Our target is an SRPBCC domain-containing protein from Halobacteria, possibly a single domain of a longer chain. The site is a stretch of strands and loops, with an exposed nonpolar patch bordered by arginines.

Here is the target: MPSVQASVEIAAPPSAVWAVLVGFETYREWNPLIRRVDGRPEPGHRLRVVIAQRGLPPTLIAPEVTRVVPERELSWRSAAPIPGAFDASHSFLLEPVDGGSRTRFTQTETFGGVAGALVSVALCGRVREGFVSMNGALRDRVEARERRRRE

We start from this 84-residue minibinder: EEIELTDEFLDFFMEVADAFQKKDPDKLKKLIEKFEKKNGYTVSYRAARYADDDDDDVEYLIVRIVDKGGYVFFIYASFKKKKR

This is the structural model for those sequences.
């Protein structure tokens, strides 16, 4: 299955990263890729998510949450954010590192089906660019909040 | 060029998607007309459906917006309908 992923290390524990990740109401303030999320991060629930990929029209998807492991994983599945594409599975993964004082945050998108390989070739660079942009913004927001908390 | 995703656009986007998903064409029409009048836009839409490789239906809504300056934008919404 073709997939796209990007990671960043964040100088904060997974609990601090998780708080920002699931704080959907603040996404418009910091998230350049995911502009809005309505709904609750509970397995089986549907969300409403607005995605802004560079060079593509803004897209609303209605993903179903497939997995929630507090401070470790948020995953969902939906139609891909591009008309005509097959299903996509998206995961946000948090791995504690350096004894839990830091977090490796990873976004993964997997495109389903035989045509998924063609979609991934055409779009993987743009999708990865969006993940990298969001990862940097998440890191910056979490680390700024951690600095204020410690001061 | 990319459309600026203001609070107004995000609210419009969410309301239109909700009306479409609930199969409420009268509400969808009213939302679009209000948005056109407030902003001086011309807005049209179409819907399409296809089956994915899991035999679930995928519906999408394509909204075309032409602003006062003649720039054309698209907004897409996609919904996967699970079979029961």
């Amino acid at each position: 299955m073709p997939s796209v992923q990007a990671s960043v290390e964040i100088a904060a524990p997974p609990s601090a990263v998780w708080a920002v990740l699931v704080g959907f109401e603040t996404y418009r303030e910091w998230n350049p890729l995911i502009r809005r999320v309505d709904g609750r991060p509970e397995p089986g629930h549907r969300l409403r998510v607005v995605i802004a990929q560079r060079g593509l029209p803004p897209t609303l998807i209605a993903p179903e949450v497939t997995r929630v492991v507090p401070e470790r994983e948020l995953s969902w599945r939906s139609a891909a954010p591009i008309p005509g594409a097959f299903d996509a599975s998206h995961s946000f993964l948090l791995e504690p590192v350096d004894g839990g004082s830091r977090t490796r945050f990873t976004q993964t998108e997997t495109f389903g089906g035989v045509a998924g390989a063609l979609v991934s070739v055409a779009l993987c660079g743009r999708v990865r660019e969006g993940f990298v942009s969001m990862n940097g913004a998440l890191r910056d927001r979490v680390e700024a909040r951690e600095r204020r908390r410690r001061e | 060029e990319e459309i600026e995703l203001t609070d107004e656009f995000l609210d419009f986007f969410m309301e239109v998607a909700d009306a479409f998903q609930k199969k409420d064409p009268d509400k969808l029409k009213k939302l679009i007309e209000k948005f056109e009048k407030k902003n001086g836009y011309t807005v049209s839409y179409r819907a399409a459906r296809y089956a994915d490789d899991d035999d679930d239906d995928v519906e999408y809504l394509i909204v075309r917006i032409v602003d006062k300056g003649g720039y054309v934008f698209f907004i897409y919404a996609s919904f996967k309908k699970k079979k029961r």

The binder's first helix lies over target V50 and L60, while its third strand pairs with the target backbone from P58 to A62. Every structure and every effect on binding that we discuss is computed, not measured. We compare each candidate with the reference, meaning the best design so far.

## Candidate 1: D52V

Binder D52, on the first strand, has no steady contact with the target. Changing it to valine is predicted to be helpful. The valine packs against target A85, probably because a nonpolar side chain suits that loop better than a charge. D52V is carried forward in the new reference.

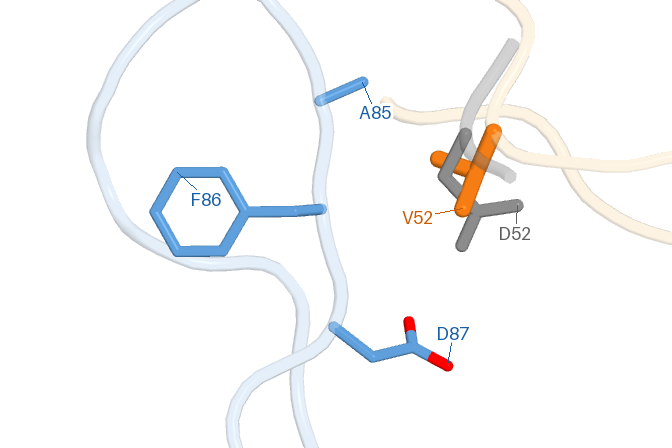
Binder D52V near target A85, F86 and D87, with the old side chain in gray, the new one in orange and target residues in blue. Only one of the repeated predictions is pictured each time, with dashes for its possible hydrogen bonds; some don't hold up in repeat predictions, and the text doesn't count them.

## Candidate 2: D56E

On the binder's second strand, D56 also lacks a lasting partner. Lengthening it to glutamate is predicted to be harmless, with no real gain. The same charge with a longer reach still finds no steady contact, so we keep the reference.

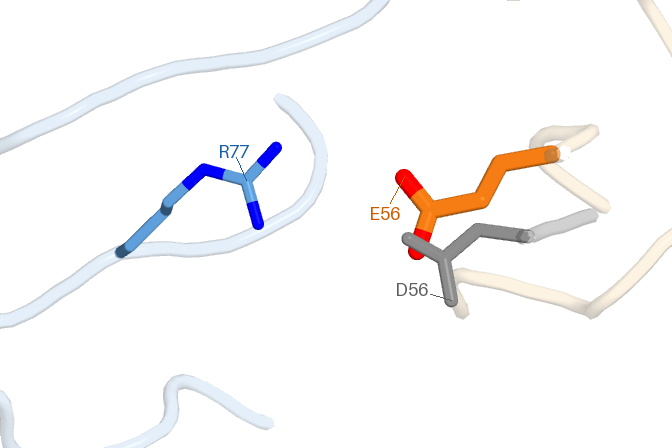
Binder D56E beside target R77.

## Candidate 3: F13Y/Y50R

Binder F13, in the first helix, rests on target V50, P58, T59 and L60, while Y50, on the first strand, only grazes target A85. The predicted effect is strongly negative. No reliable bound arrangement emerges. Burying a hydroxyl in the nonpolar patch could be costly, as could bringing arginine to an arginine-rich site, but we cannot separate the two.

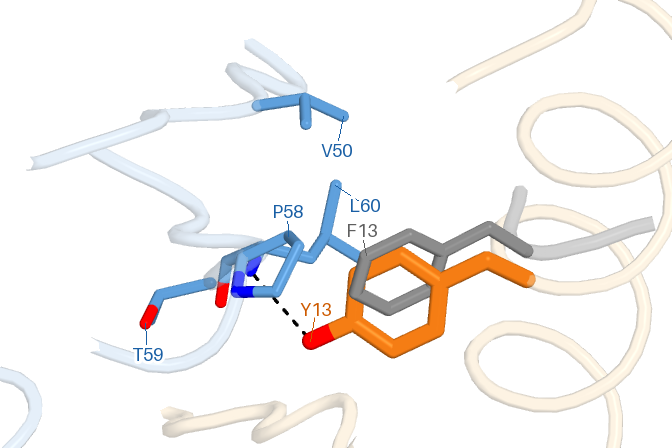
Binder F13Y among target V50, P58, T59 and L60.

## Candidate 4: S78L

Binder S78, on the third strand, forms a backbone hydrogen bond with target L60. Leucine here is predicted to be harmful. It keeps that bond and reaches target A80 and P81, but binder F13 loses target T59 and binder I75 loses target P58. The extra bulk may disturb how the binder sits.

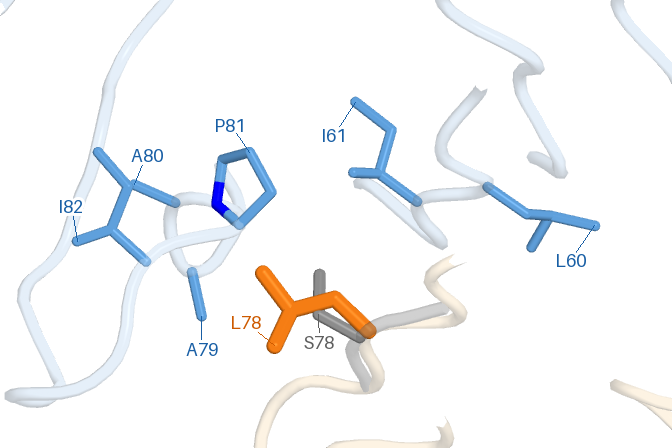
Binder S78L with target L60, I61 and A79 to I82.

## Candidate 5: F74M

Earlier on that strand, binder F74 leans on target P57. With methionine, the predicted effect is negative. The contact survives, so the explanation is uncertain, though a flat aromatic ring may fit against proline better than a flexible chain does.

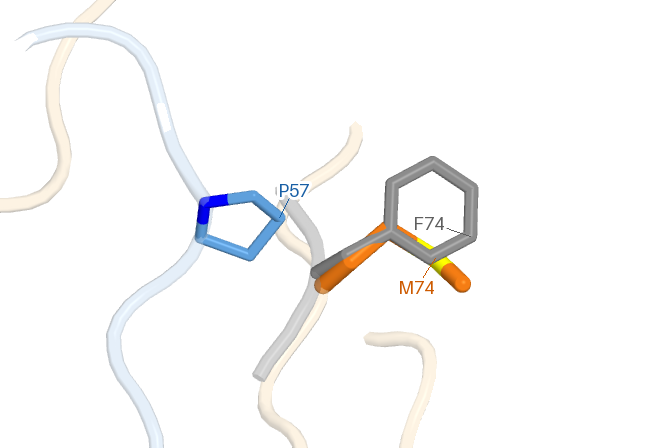
Binder F74M next to target P57.

## Candidate 6: A17G

Binder A17 points its methyl group from the first helix toward target L60. Removing that group is predicted to be harmful. Glycine makes no steady contact, and binder M14 loses its hold on the same leucine. We probably pay for both a packing gap and a less stable helix.

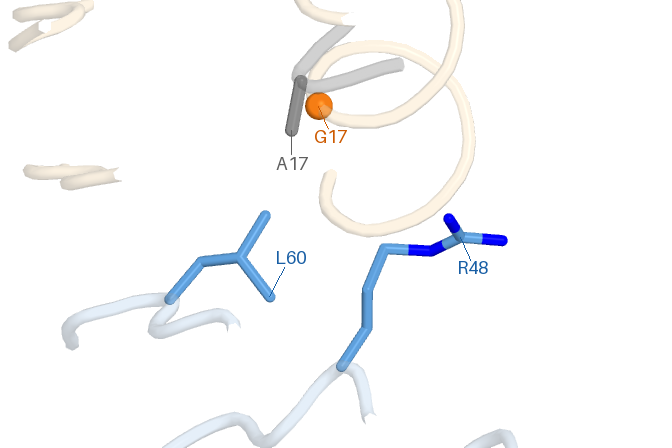
Binder A17G near target R48 and L60.

## Candidate 7: M14L/F79M

Binder M14, in the first helix, lies against target R36, R48 and L60, and binder F79, on the third strand, against target L60 and A62. Together, the mutations have a negative predicted effect. Leucine keeps its predecessor's partners, but the new methionine turns to target S78, A79 and D87. Binder A17 also loses target L60, so thinner coverage of that residue may matter, whichever mutation causes it.

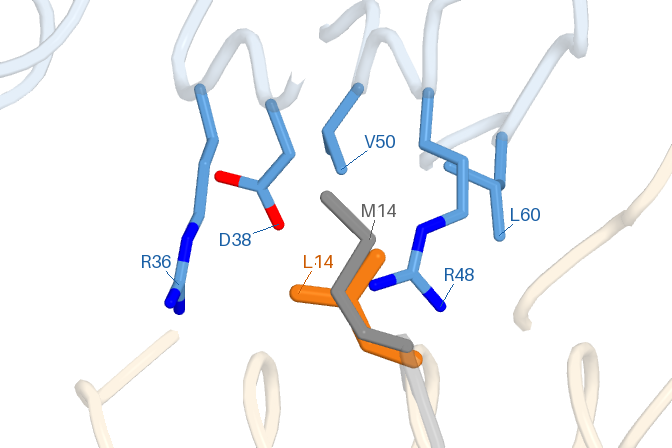
Binder M14L with target R36, D38, R48, V50 and L60.

## Candidate 8: F13W

We return to binder F13 and its patch of target V50, P58, T59 and L60. Tryptophan is predicted to be harmful. It touches the same residues, but binder F79 comes away from target L60 and A62. The patch seems sized for phenylalanine, and a larger ring may displace other contacts.

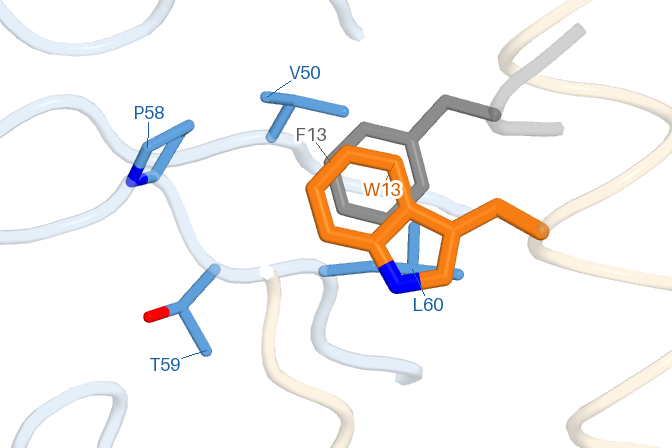
Binder F13W against target V50, P58, T59 and L60.

## Candidate 9: Q21F/V52L

Binder Q21, in the first helix, hydrogen-bonds to target R48, and binder V52 touches target A85. For this pair, the predicted effect is negative. Leucine shifts to target F86 and D87, while phenylalanine finds no steady partner. The lost hydrogen bond is a plausible cause, though neither mutation is tested alone.

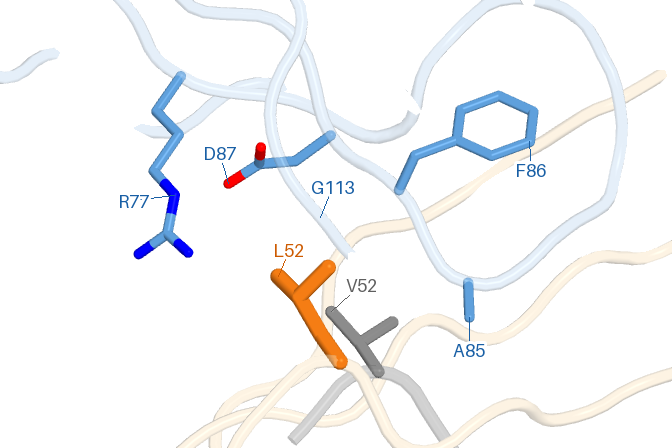
Binder V52L with target R77, A85, F86, D87 and G113.

## Candidate 10: Y50V/S78K

Binder Y50 brushes target A85, and binder S78 pairs with the backbone of target L60. This combination is predicted to be very harmful. Valine has no stable contact, and lysine barely reaches target A62, with the backbone bond gone. Disrupted strand pairing may be responsible, but the missing tyrosine could contribute too.

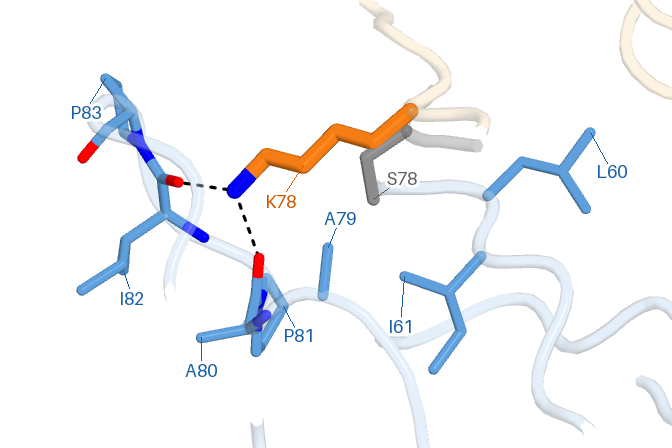
Binder S78K with target L60, I61 and A79 to P83.

## Candidate 11: M14I/K80I

Binder M14 contacts target R36, R48 and L60. Binder K80, on the third strand, forms a salt bridge with target D87 but sits close to the positive charge of target R77. The predicted effect is strongly positive.

Binder I14 keeps the methionine's partners, and binder I80 packs on target R77 and S78. Binder D56 also gains a salt bridge with that arginine. Relief of charge repulsion is an attractive explanation, as is a snugger fit at binder position 14, but the credit belongs to the pair. Both mutations join D52V in the new reference.

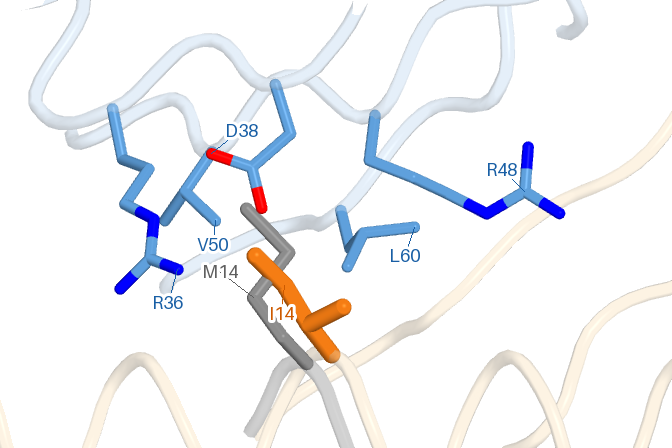
Binder M14I with target R36, D38, R48, V50 and L60.

## Candidate 12: S78L

In this reference, binder S78 makes backbone bonds with target L60 and A62, plus a side-chain hydrogen bond to the backbone of that leucine. The mutation is predicted to be severely harmful. Binder L78 packs on target T59, I61 and P81, but of those bonds only the backbone link to target L60 remains. New packing apparently cannot replace what a small polar residue offers here.

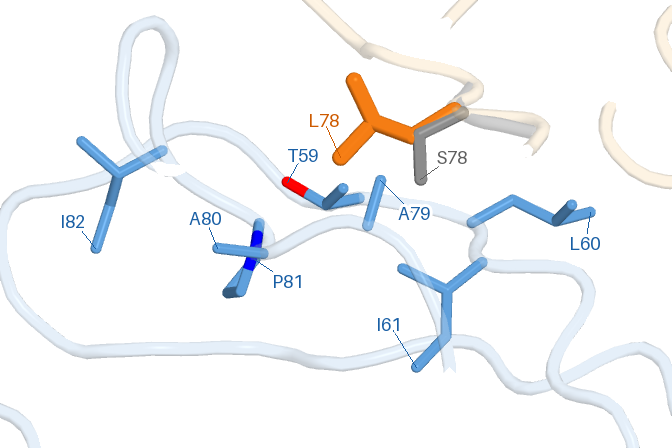
Binder S78L with target T59 to I61 and A79 to I82.

## Candidate 13: I75L

Binder I75, on the third strand, touches target P58. Its isomer leucine has a negative predicted effect. The contact persists, but binder Y50 and I62 both lose target P83. Isoleucine's branching favors strands, so it may hold the binder's sheet in a better shape.

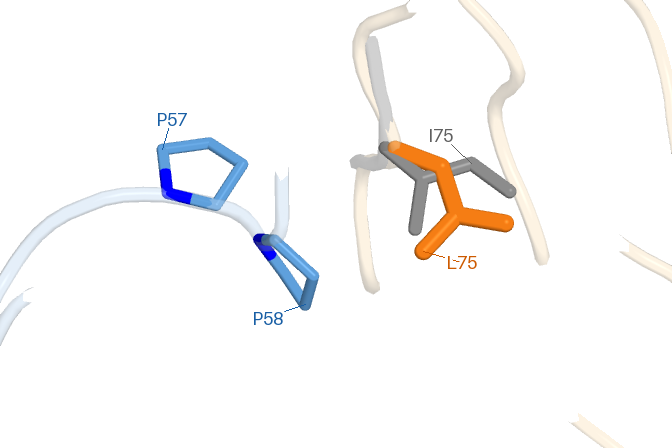
Binder I75L beside target P57 and P58.

## Candidate 14: D56I

Binder D56 now has its salt bridge with target R77. Swapping in isoleucine is predicted to be harmless, leaving things about level. The new side chain scarcely meets the arginine, which suggests that the bridge contributes little. The reference stands.

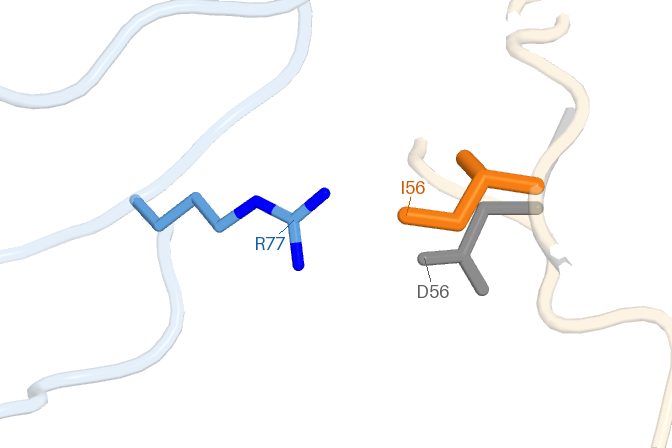
Binder D56I near target R77.

## Candidate 15: I80D

Binder I80 rests against target R77 and S78. With aspartate, the predicted effect is sharply negative. It forms a salt bridge with target R46 and a hydrogen bond to the backbone of target A79, yet the isoleucine's contacts disappear. This spot seems to favor nonpolar packing, perhaps because a charge is costly to shield from water and target D87 is nearby.

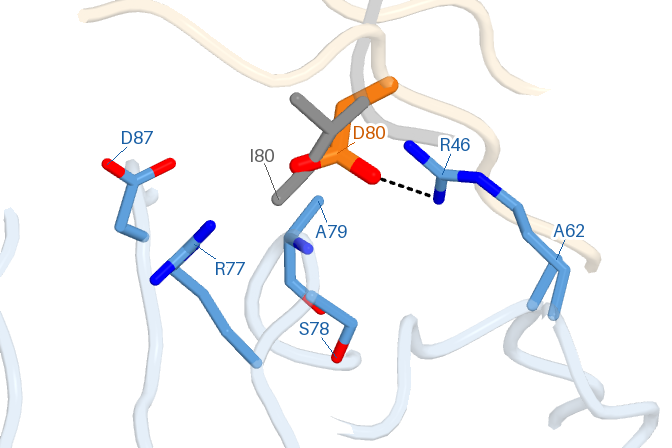
Binder I80D with target R46, A62, R77, S78, A79 and D87.

## Candidate 16: Q21P

Binder Q21 still hydrogen-bonds to target R48. Proline is predicted to be very harmful. Like the earlier phenylalanine, it makes no steady contact. It also lacks the backbone hydrogen that a helix uses, so distortion probably adds to the cost.

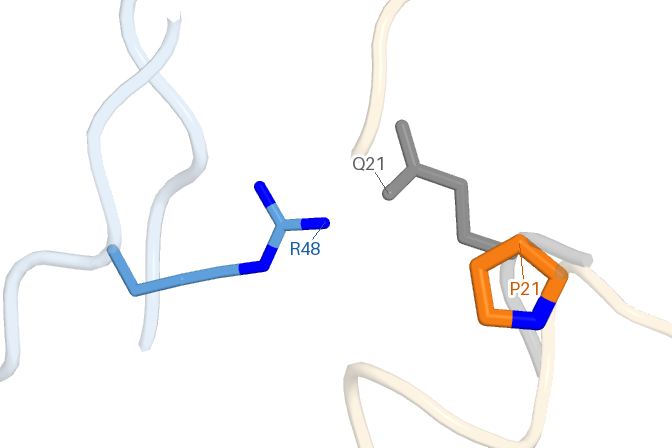
Binder Q21P near target R48.

## Candidate 17: A77L

Binder A77, on the third strand, sits against target L60. Enlarging it to leucine has a strongly negative predicted effect. That contact remains, while binder F13 loses target T59. There is probably too little room where the binder's helix and strand close around the target.

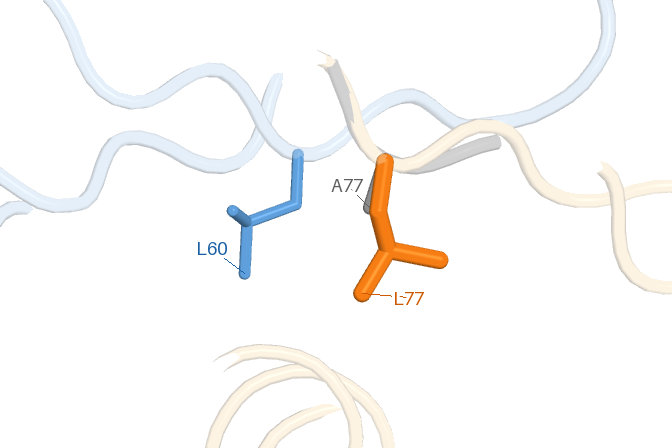
Binder A77L against target L60.

## What the target wants

The best design overall is candidate 11, which carries M14I/D52V/K80I and is predicted to be a large improvement on the start.

Its sequence is: EEIELTDEFLDFFIEVADAFQKKDPDKLKKLIEKFEKKNGYTVSYRAARYAVDDDDDVEYLIVRIVDKGGYVFFIYASFIKKKR

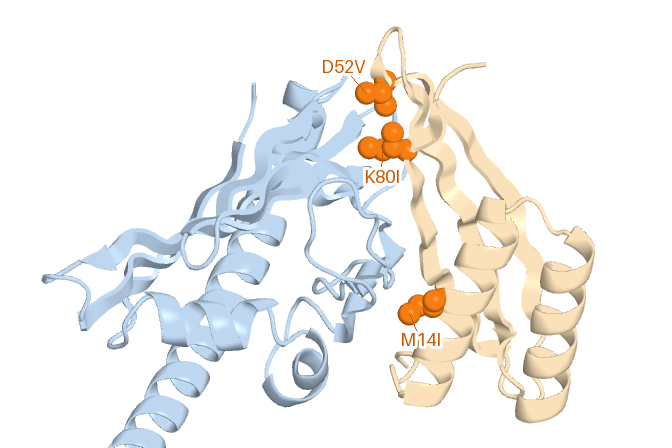
The final complex, with the target in pale blue, the binder in pale orange and the side chains that differ from the start as orange spheres.

The predictions favor a close nonpolar fit around target L60, supplied by binder F13, I14, A17 and A77. They also favor intact strand pairing through binder Y76 and S78, with a small polar side chain at 78. On the binder's third strand, aromatic F74 and branched I75 suit target P57 and P58. At binder positions 52 and 80, modest nonpolar side chains are preferred, although the gain from I80 comes together with I14.

Around the rim, binder D7, D11 and D18 pair with target R28, R36 and R48, though their importance is untested. Binder Q21 appears worth keeping for its hydrogen bond, while binder position 56 is tolerant.

The predictions argue against extra bulk at binder positions 13, 77 and 78, glycine at 17, proline at 21, and a charge at 80. Here, a new contact is a poor trade if it disturbs the central packing or the paired strands.